# Editing a minibinder against a LytR/AlgR response regulator

The surface this binder covered was built from a helix, the acidic loop leading into it, and neighbouring loops that offered a lysine and a proline. It belonged to a LytR/AlgR family response regulator transcription factor from Alteromonadales.

Target sequence: MLNTIIVDDEPLAHDVILHHLSAHKDINISGQYLNAKDALCALATSSIDLLFLDINMPELSGIALLKVLANRPQVIIISAYQEYALAGFELDVTDYLLKPVSAQRLEQALNKVRKKENT

Starting binder, 92 residues: MSRRVLRELRRSFETFFRLFRRLLEDGESKRRLARHFRRFMRRNPGNLTEEAFLGSRFGRFVRRQIRRTGNETMKTLFDLFLRRLRKIMARA

This is the structural model for those sequences.
Amino acid sequence: MLNTIIVDDEPLAHDVILHHLSAHKDINISGQYLNAKDALCALATSSIDLLFLDINMPELSGIALLKVLANRPQVIIISAYQEYALAGFELDVTDYLLKPVSAQRLEQALNKVRKKENT
Amino acid sequence: MSRRVLRELRRSFETFFRLFRRLLEDGESKRRLARHFRRFMRRNPGNLTEEAFLGSRFGRFVRRQIRRTGNETMKTLFDLFLRRLRKIMARA
């Protein structure tokens, strides 16, 4: 079981991710957060294996959130902007997905997560 | 309709528009979607309901694109959007 949180300031974006994750029984959604502050609190107080993270949020960006994490989970960035994929690459995130996320691309990203968990 | 409910509905329509627009492959379809969206939002400042959406040129254009392309992600996004509208209205 992968303890997973979703961080995105748009409720419909959460709905899309949750819909696709329903097909993946090894994913446990332990939290959903609309801002980086609440996400940081959860990451500091819980054992989280997987983070779905919107890169563009008010107040604290997803990039800034990743830079302050001491014990980083595997990260899948979910973004509206393809041209910022380089920032995700430089931060060694597991995958970078464009919104709205398709079932196929999410499955591919999860397979990368699963490979890292088995090594 | 309360100000809070109307703000939630407006935000949901704006998010849906931005996400659906990204799934369209050509600039003309993107521009037509934007025109229909802007007209819909202008004509429905206090009546952002599922019924108003489905009966509008915006809602009809969205459904036409889903039928034309057979794109599963478009259909999923559309269905989830309608479900969210219903959730917001149920709390109203």
């Amino acid at each position: 079981m992968l303890n997973t949180i979703i961080v995105d300031d748009e409720p419909l974006a959460h709905d899309v991710i949750l819909h696709h994750l329903s097909a993946h029984k090894d994913i446990n959604i332990s939290g959903q957060y609309l801002n980086a502050k609440d996400a940081l609190c959860a990451l500091a107080t819980s054992s989280i294996d997987l983070l779905f993270l919107d890169i563009n949020m008010p107040e604290l960006s997803g990039i800034a959130l990743l830079k302050v994490l001491a014990n980083r989970p595997q990260v899948i960035i979910i973004s509206a902007y393809q041209e910022y994929a380089l920032a995700g690459f430089e931060l060694d995130v597991t995958d970078y997905l464009l919104k709205p996320v398709s079932a196929q691309r999410l499955e591919q990203a999860l397979n990368k997560v699963r490979k890292k968990e088995n090594t | 309709m309360s100000r809070r409910v109307l703000r939630e509905l407006r935000r949901s329509f704006e998010t849906f528009f931005r996400l659906f627009r990204r799934l369209l492959e050509d600039g003309e379809s993107k521009r037509r979607l934007a025109r229909h969206f802007r007209r819909f939002m202008r004509r429905n400042p206090g009546n952002l309901t599922e019924e108003a959406f489905l009966g509008s040129r915006f809602g009809r254009f969205v459904r036409r694109q889903i039928r034309r392309t057979g794109n599963e992600t478009m259909k999923t996004l559309f269905d989830l959007f309608l479900r969210r509208l219903r959730k917001i209205m149920a709390r109203a």

The binder's first helix lay mainly against the loops, and its fifth mainly against the target's helix. Each candidate was made from the template, meaning the best design so far, and compared with it. Every structure and binding effect here was computed, not measured.

## 1. L19V and L23I

In the binder's first helix, L19 rested against target K99 and P100, and L23 also touched P100. With L19V and L23I, the model rated binding far less likely. No reliable pose emerged. Both replacements branch near the backbone, which may have suited the helix or its packing poorly.

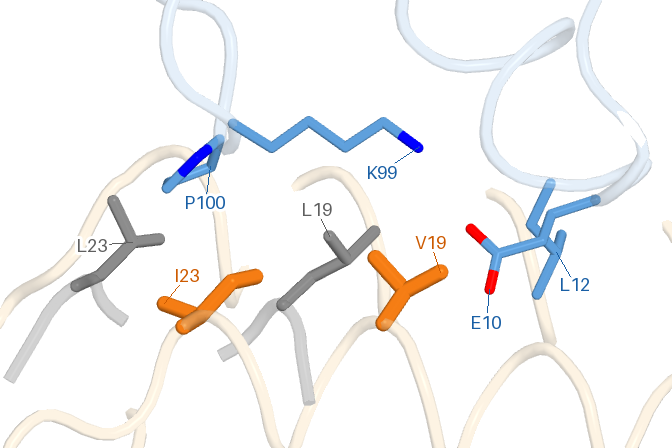
L19V and L23I, with old side chains in gray, new ones in orange, and target E10, L12, K99 and P100 in blue. Dashes in these pictures mark polar contacts in a single prediction; the description keeps to bonds found in a majority of the models.

## 2. R18S and L77A

R18S removed an arginine paired with target E10, while L77A shortened a leucine lying on target L12. This candidate was much less likely to bind, by the model, and its placement was uncertain. Losing either the salt bridge or the nonpolar contact could have been responsible.

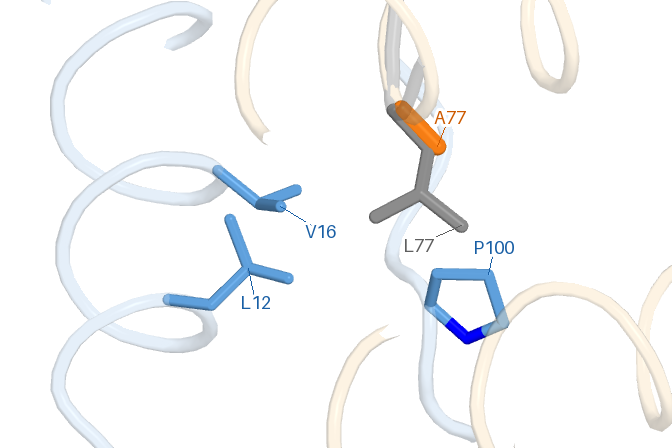
L77A overlaid on the template's pose, near target L12, V16 and P100.

## 3. T15S and R84E

Binder T15 hydrogen-bonded to target E10 and packed against E10 and L12; binder R84 touched target P11 and paired with D15. The predicted chance of binding fell sharply with T15S and R84E. Serine kept the hydrogen bond without the packing, and glutamate put a negative charge beside D15, both plausible costs. Binder R11 also lost its salt bridge to target D9.

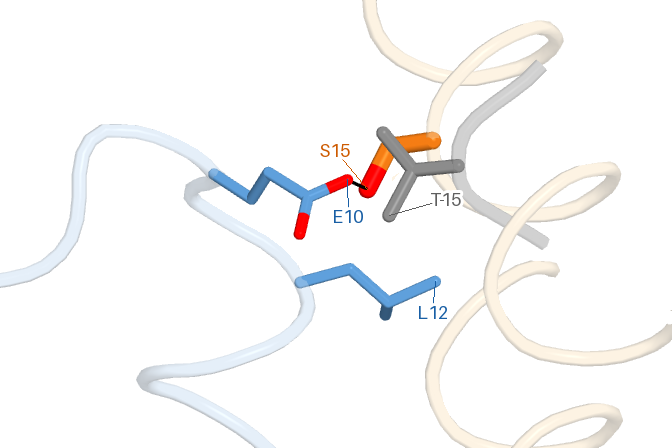
T15S beside target E10 and L12.

## 4. R11Y, L23R and R84M

Binder R11 held target D9 by a salt bridge and a backbone hydrogen bond, binder L23 touched target P100, and binder R84 paired with target D15. Editing all three made binding less likely in the model. Tyrosine hydrogen-bonded to D9, arginine bonded to the P100 backbone, and methionine lay on target P11 and L12. These gains apparently did not offset the lost salt bridges and binder T15's lost bond to target E10.

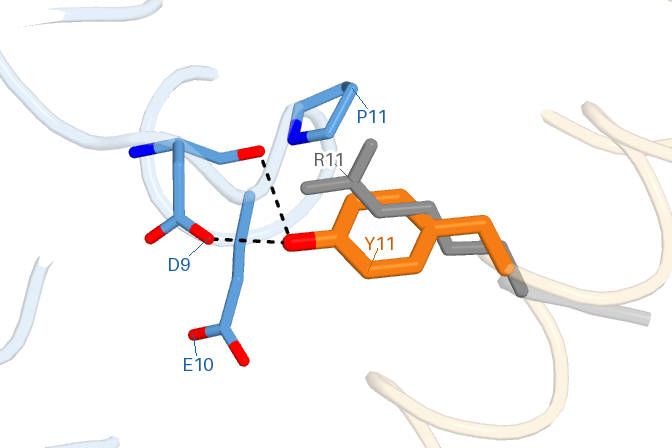
R11Y with target D9, E10 and P11.

## 5. R11Q and E14G

R11Q replaced the arginine facing target D9, and E14G a glutamate with no lasting target contact. The model judged the result more likely to bind, and it became the template. Glutamine kept the bond to the D9 backbone, suggesting that the salt bridge was dispensable. The contacts did not explain the gain.

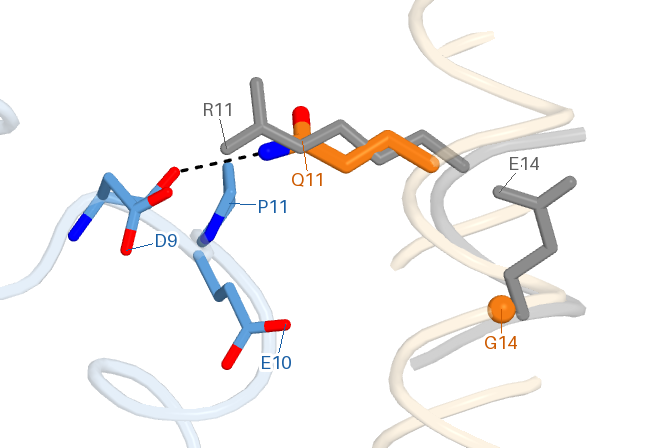
R11Q and E14G, shown with target D9, E10 and P11.

## 6. F16D, R22K and R84F

In the new template, F16 touched target L12, R22 bonded to the backbone of target A80 and K99, and R84 paired with target D15. After F16D, R22K and R84F, modelled binding was far less likely, with no dependable pose. A charge beside a leucine and a lost salt bridge were both possible causes.

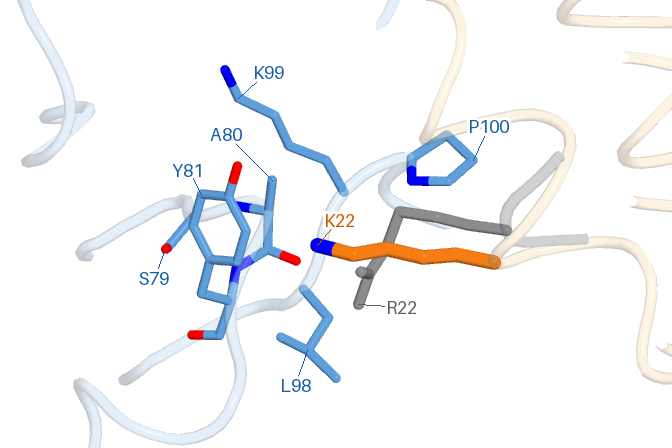
R22K overlaid on the template's pose, near target A80, Y81, K99 and P100.

## 7. L19K and L80I

Binder L19 lay against target K99 and P100, while binder L80 spanned D15, V16 and H19 on the target's helix. L19K with L80I greatly lowered the predicted likelihood of binding. The complex could not be placed reliably. Lysine may have repelled K99, or isoleucine may have fitted the helix badly.

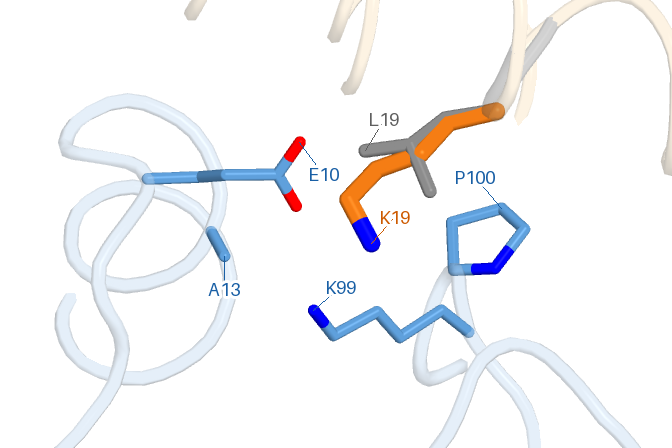
L19K overlaid on the template's pose, among target E10, A13, K99 and P100.

## 8. R18E and R22K

R18E reversed the charge facing target E10, and R22K replaced the arginine bonded to the backbone of target A80 and K99. By the model, this pair was less likely to bind. Glutamate made no stable contact, probably because E10 is also negative. Lysine held on to A80 but missed K99, perhaps lacking the reach of arginine's broad tip.

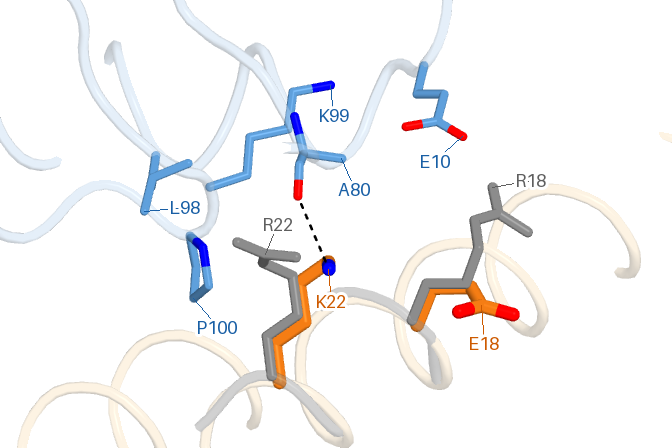
R18E and R22K with target E10, A80, K99 and P100.

## 9. F16Q and T76H

Binder F16 rested on target L12, and binder T76 on target H19. The candidate carrying F16Q and T76H was predicted to be much less likely to bind. Its pose was unresolved, but glutamine may have weakened nonpolar packing, or histidine may have crowded H19.

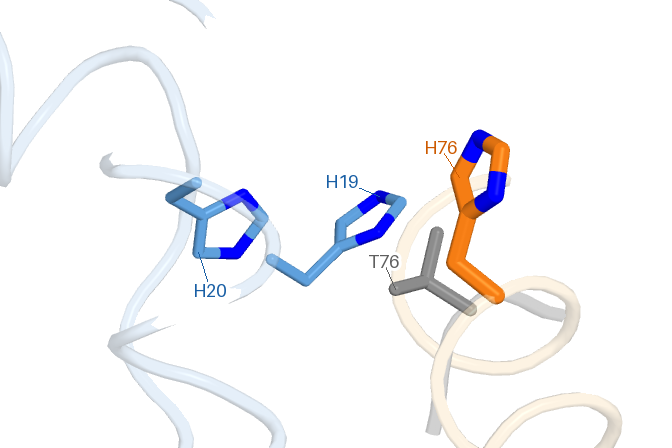
T76H overlaid on the template's pose, beside target H19 and H20.

## 10. S12A and L19M

Binder S12 only grazed target L12, while binder L19 sat against target K99 and P100. S12A and L19M raised the modelled likelihood of binding, and both were carried forward. Alanine still made only glancing contact; methionine kept the old partners and also reached target A13. That reach, or alanine's preference for helices, may have helped.

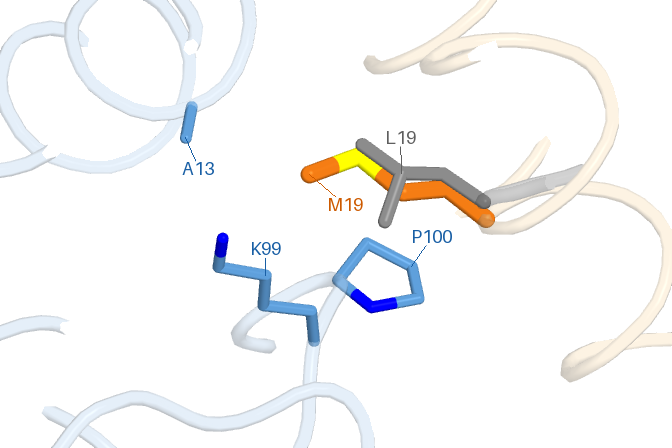
L19M with target A13, K99 and P100.

## 11. Q11A, F16R and L80E

Binder Q11 bonded to the backbone of target D9, binder F16 brushed target L12, and binder L80 covered target D15, V16 and H19. Together, the three edits made binding far less likely in the model. No trustworthy pose resulted. Alanine cannot make that side-chain bond, and the new charges probably suited their neighbours poorly, particularly glutamate near D15.

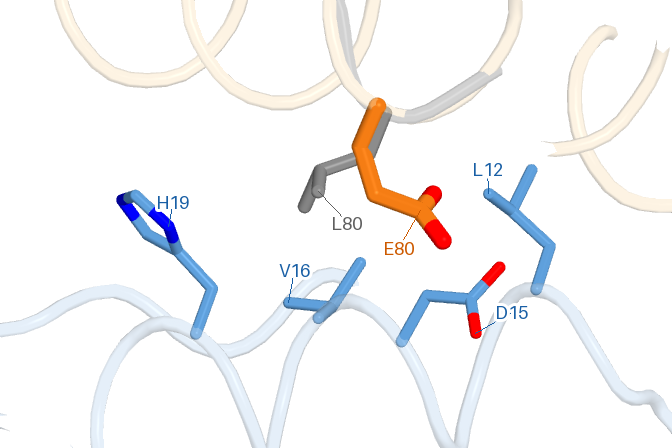
L80E overlaid on the template's pose, near target L12, D15, V16 and H19.

## 12. L80F and R84Q

L80F enlarged the leucine on the target's helix, and R84Q neutralised the partner of target D15. The computed prospect of binding dropped steeply, leaving the pose uncertain. The ring may have been too bulky, and glutamine could not supply a salt bridge.

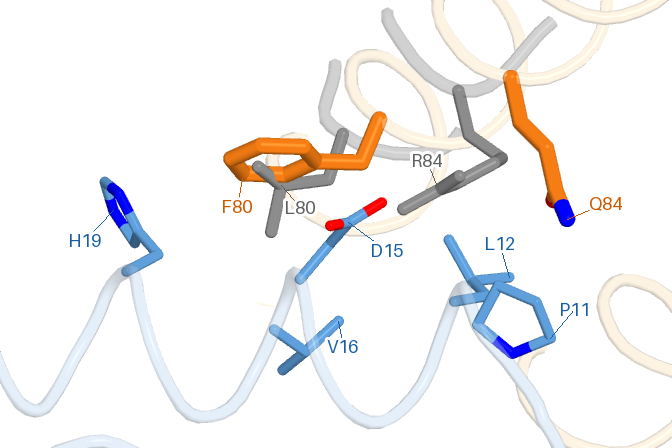
L80F and R84Q with target P11, L12, D15, V16 and H19.

## 13. M19Q, F37Y and N71S

Binder M19 touched target A13, K99 and P100. Neither F37, in the binder's second helix, nor N71, in one of its loops, consistently met the target. The edited design was less likely to bind, according to the model. Glutamine retained K99 and P100 but lost A13, though the other edits could also have mattered through the binder's fold.

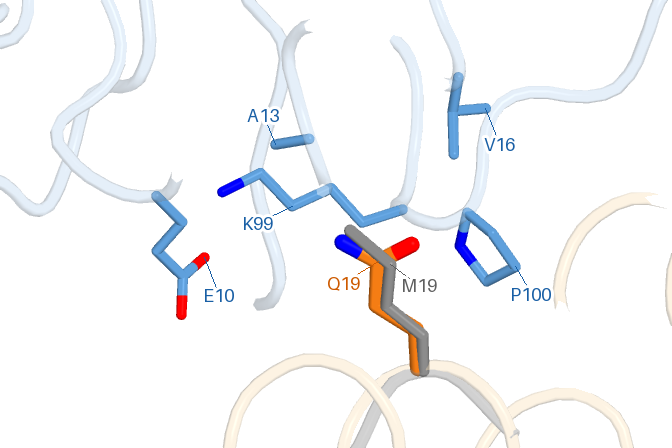
M19Q among target E10, A13, V16, K99 and P100.

## 14. L23M, L80M and F81L

These edits exchanged nonpolar binder residues: L23 on target P100, L80 on the target's helix, and F81 on target L12. The predicted likelihood of binding was essentially unchanged, and the template stayed. Both methionines preserved the contacts, while leucine only skimmed L12. Flexible nonpolar chains seemed acceptable substitutes.

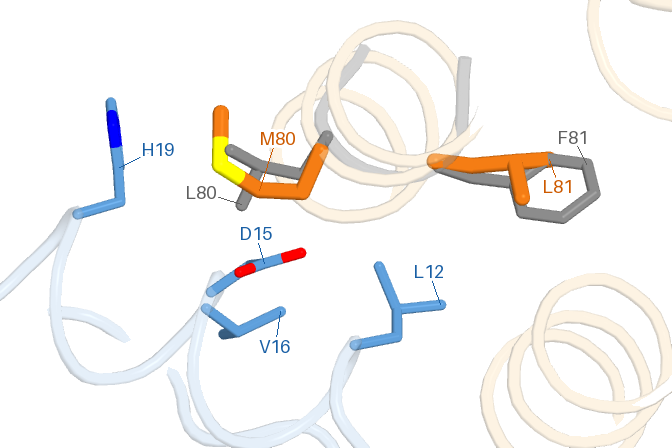
L80M and F81L with target L12, D15, V16 and H19.

## 15. A12L, F81H and R84K

Binder A12 grazed target L12, binder F81 packed against it, and binder R84 paired with target D15. The model found the edited candidate far less likely to bind. Yet lysine kept the salt bridge and the new leucine packed against target L12, which histidine hardly reached. The contacts left so large a drop unexplained; crowding by leucine or histidine's polarity may have contributed.

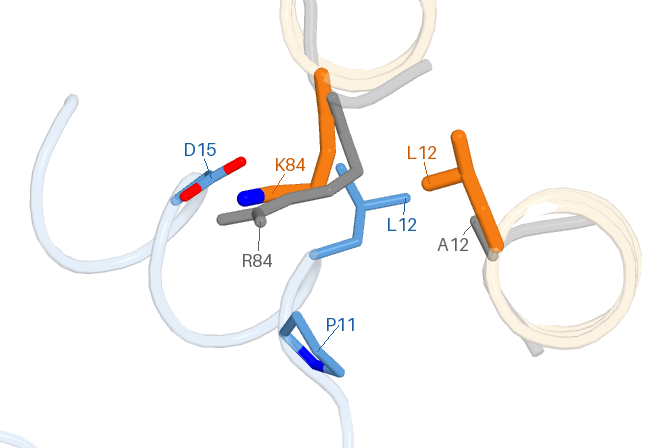
R84K and A12L beside target P11, L12 and D15.

## 16. S2P, M19D and T73Q

Binder S2 had no persistent target contact, binder M19 met target A13, K99 and P100, and binder T73 brushed target P100, V101 and S102. With S2P, M19D and T73Q, binding became more likely by the model, and all three entered the template. Glutamine packed against S102, aspartate kept K99 and P100 but not A13, and binder R18 now touched target A80 and approached K99. Aspartate might have eased that cluster of positive charge, although it showed no salt bridge and was never tried alone.

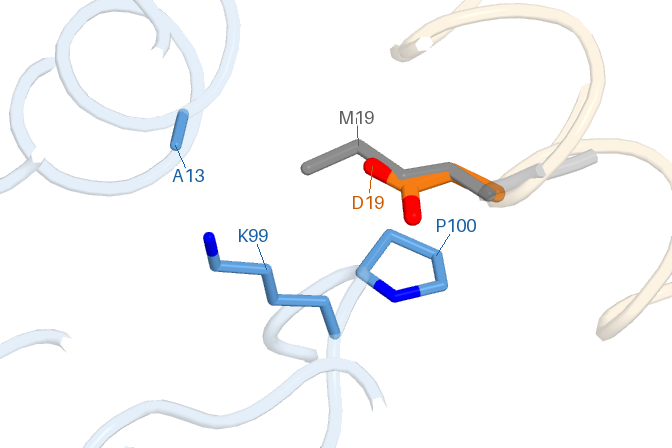
M19D with target A13, K99 and P100.

## 17. A12G and Q73M

Binder A12 lightly touched target L12, and binder Q73 lay against target S102. A12G and Q73M left the design much less likely to bind in the model, without a convincing pose. Glycine may have loosened the first helix, or methionine may have suited the polar S102 less well.

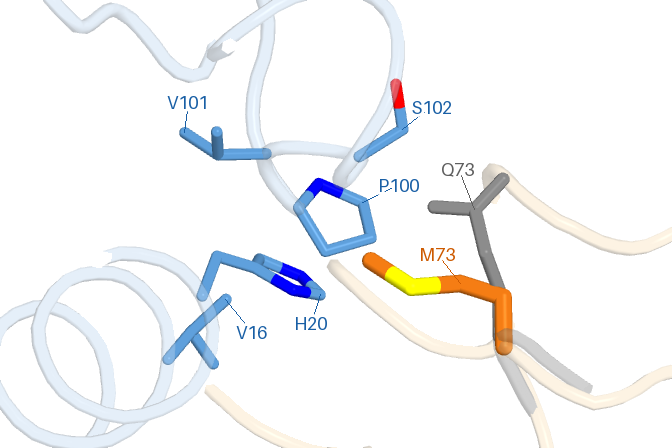
Q73M overlaid on the template's pose, near target V16, H20, P100, V101 and S102.

## What this target wants from a binder

The best design was candidate 16, predicted to be far more likely to bind than the start. It carried S2P, R11Q, S12A, E14G, L19D (by way of methionine) and T73Q, and its interface was modelled with confidence.

Final sequence: MPRRVLRELRQAFGTFFRDFRRLLEDGESKRRLARHFRRFMRRNPGNLTEEAFLGSRFGRFVRRQIRRTGNEQMKTLFDLFLRRLRKIMARA

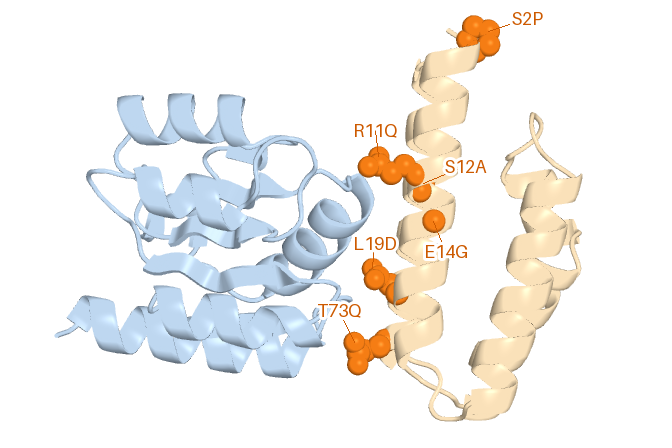
The final complex, with the target in pale blue, the binder in pale orange, and side chains that differ from the start as orange spheres.

On the binder's first helix, the predictions favored mostly polar partners: Q11 for the backbone of target D9, T15 and R18 for target E10, and R22 for the backbone of target A80 and K99. Binder L23 covered target P100. Beside it, position 19 accommodated leucine, methionine or aspartate, so it did not have to be nonpolar.

On the fifth helix, they favored nonpolar L77 and F81 against target L12, and leucine or methionine at position 80 across target D15, V16 and H19. Polar binder residues flanked that patch: Q73 at target S102, T76 at target H19, and positive R84 at target D15.

The predictions argued against acidic residues facing target E10 or D15, lysine beside target K99, and polar replacements for binder F16 or F81. Every candidate that replaced binder R18, R22 or R84 also fared worse. Because edits always came in groups, each of these preferences remained an inference.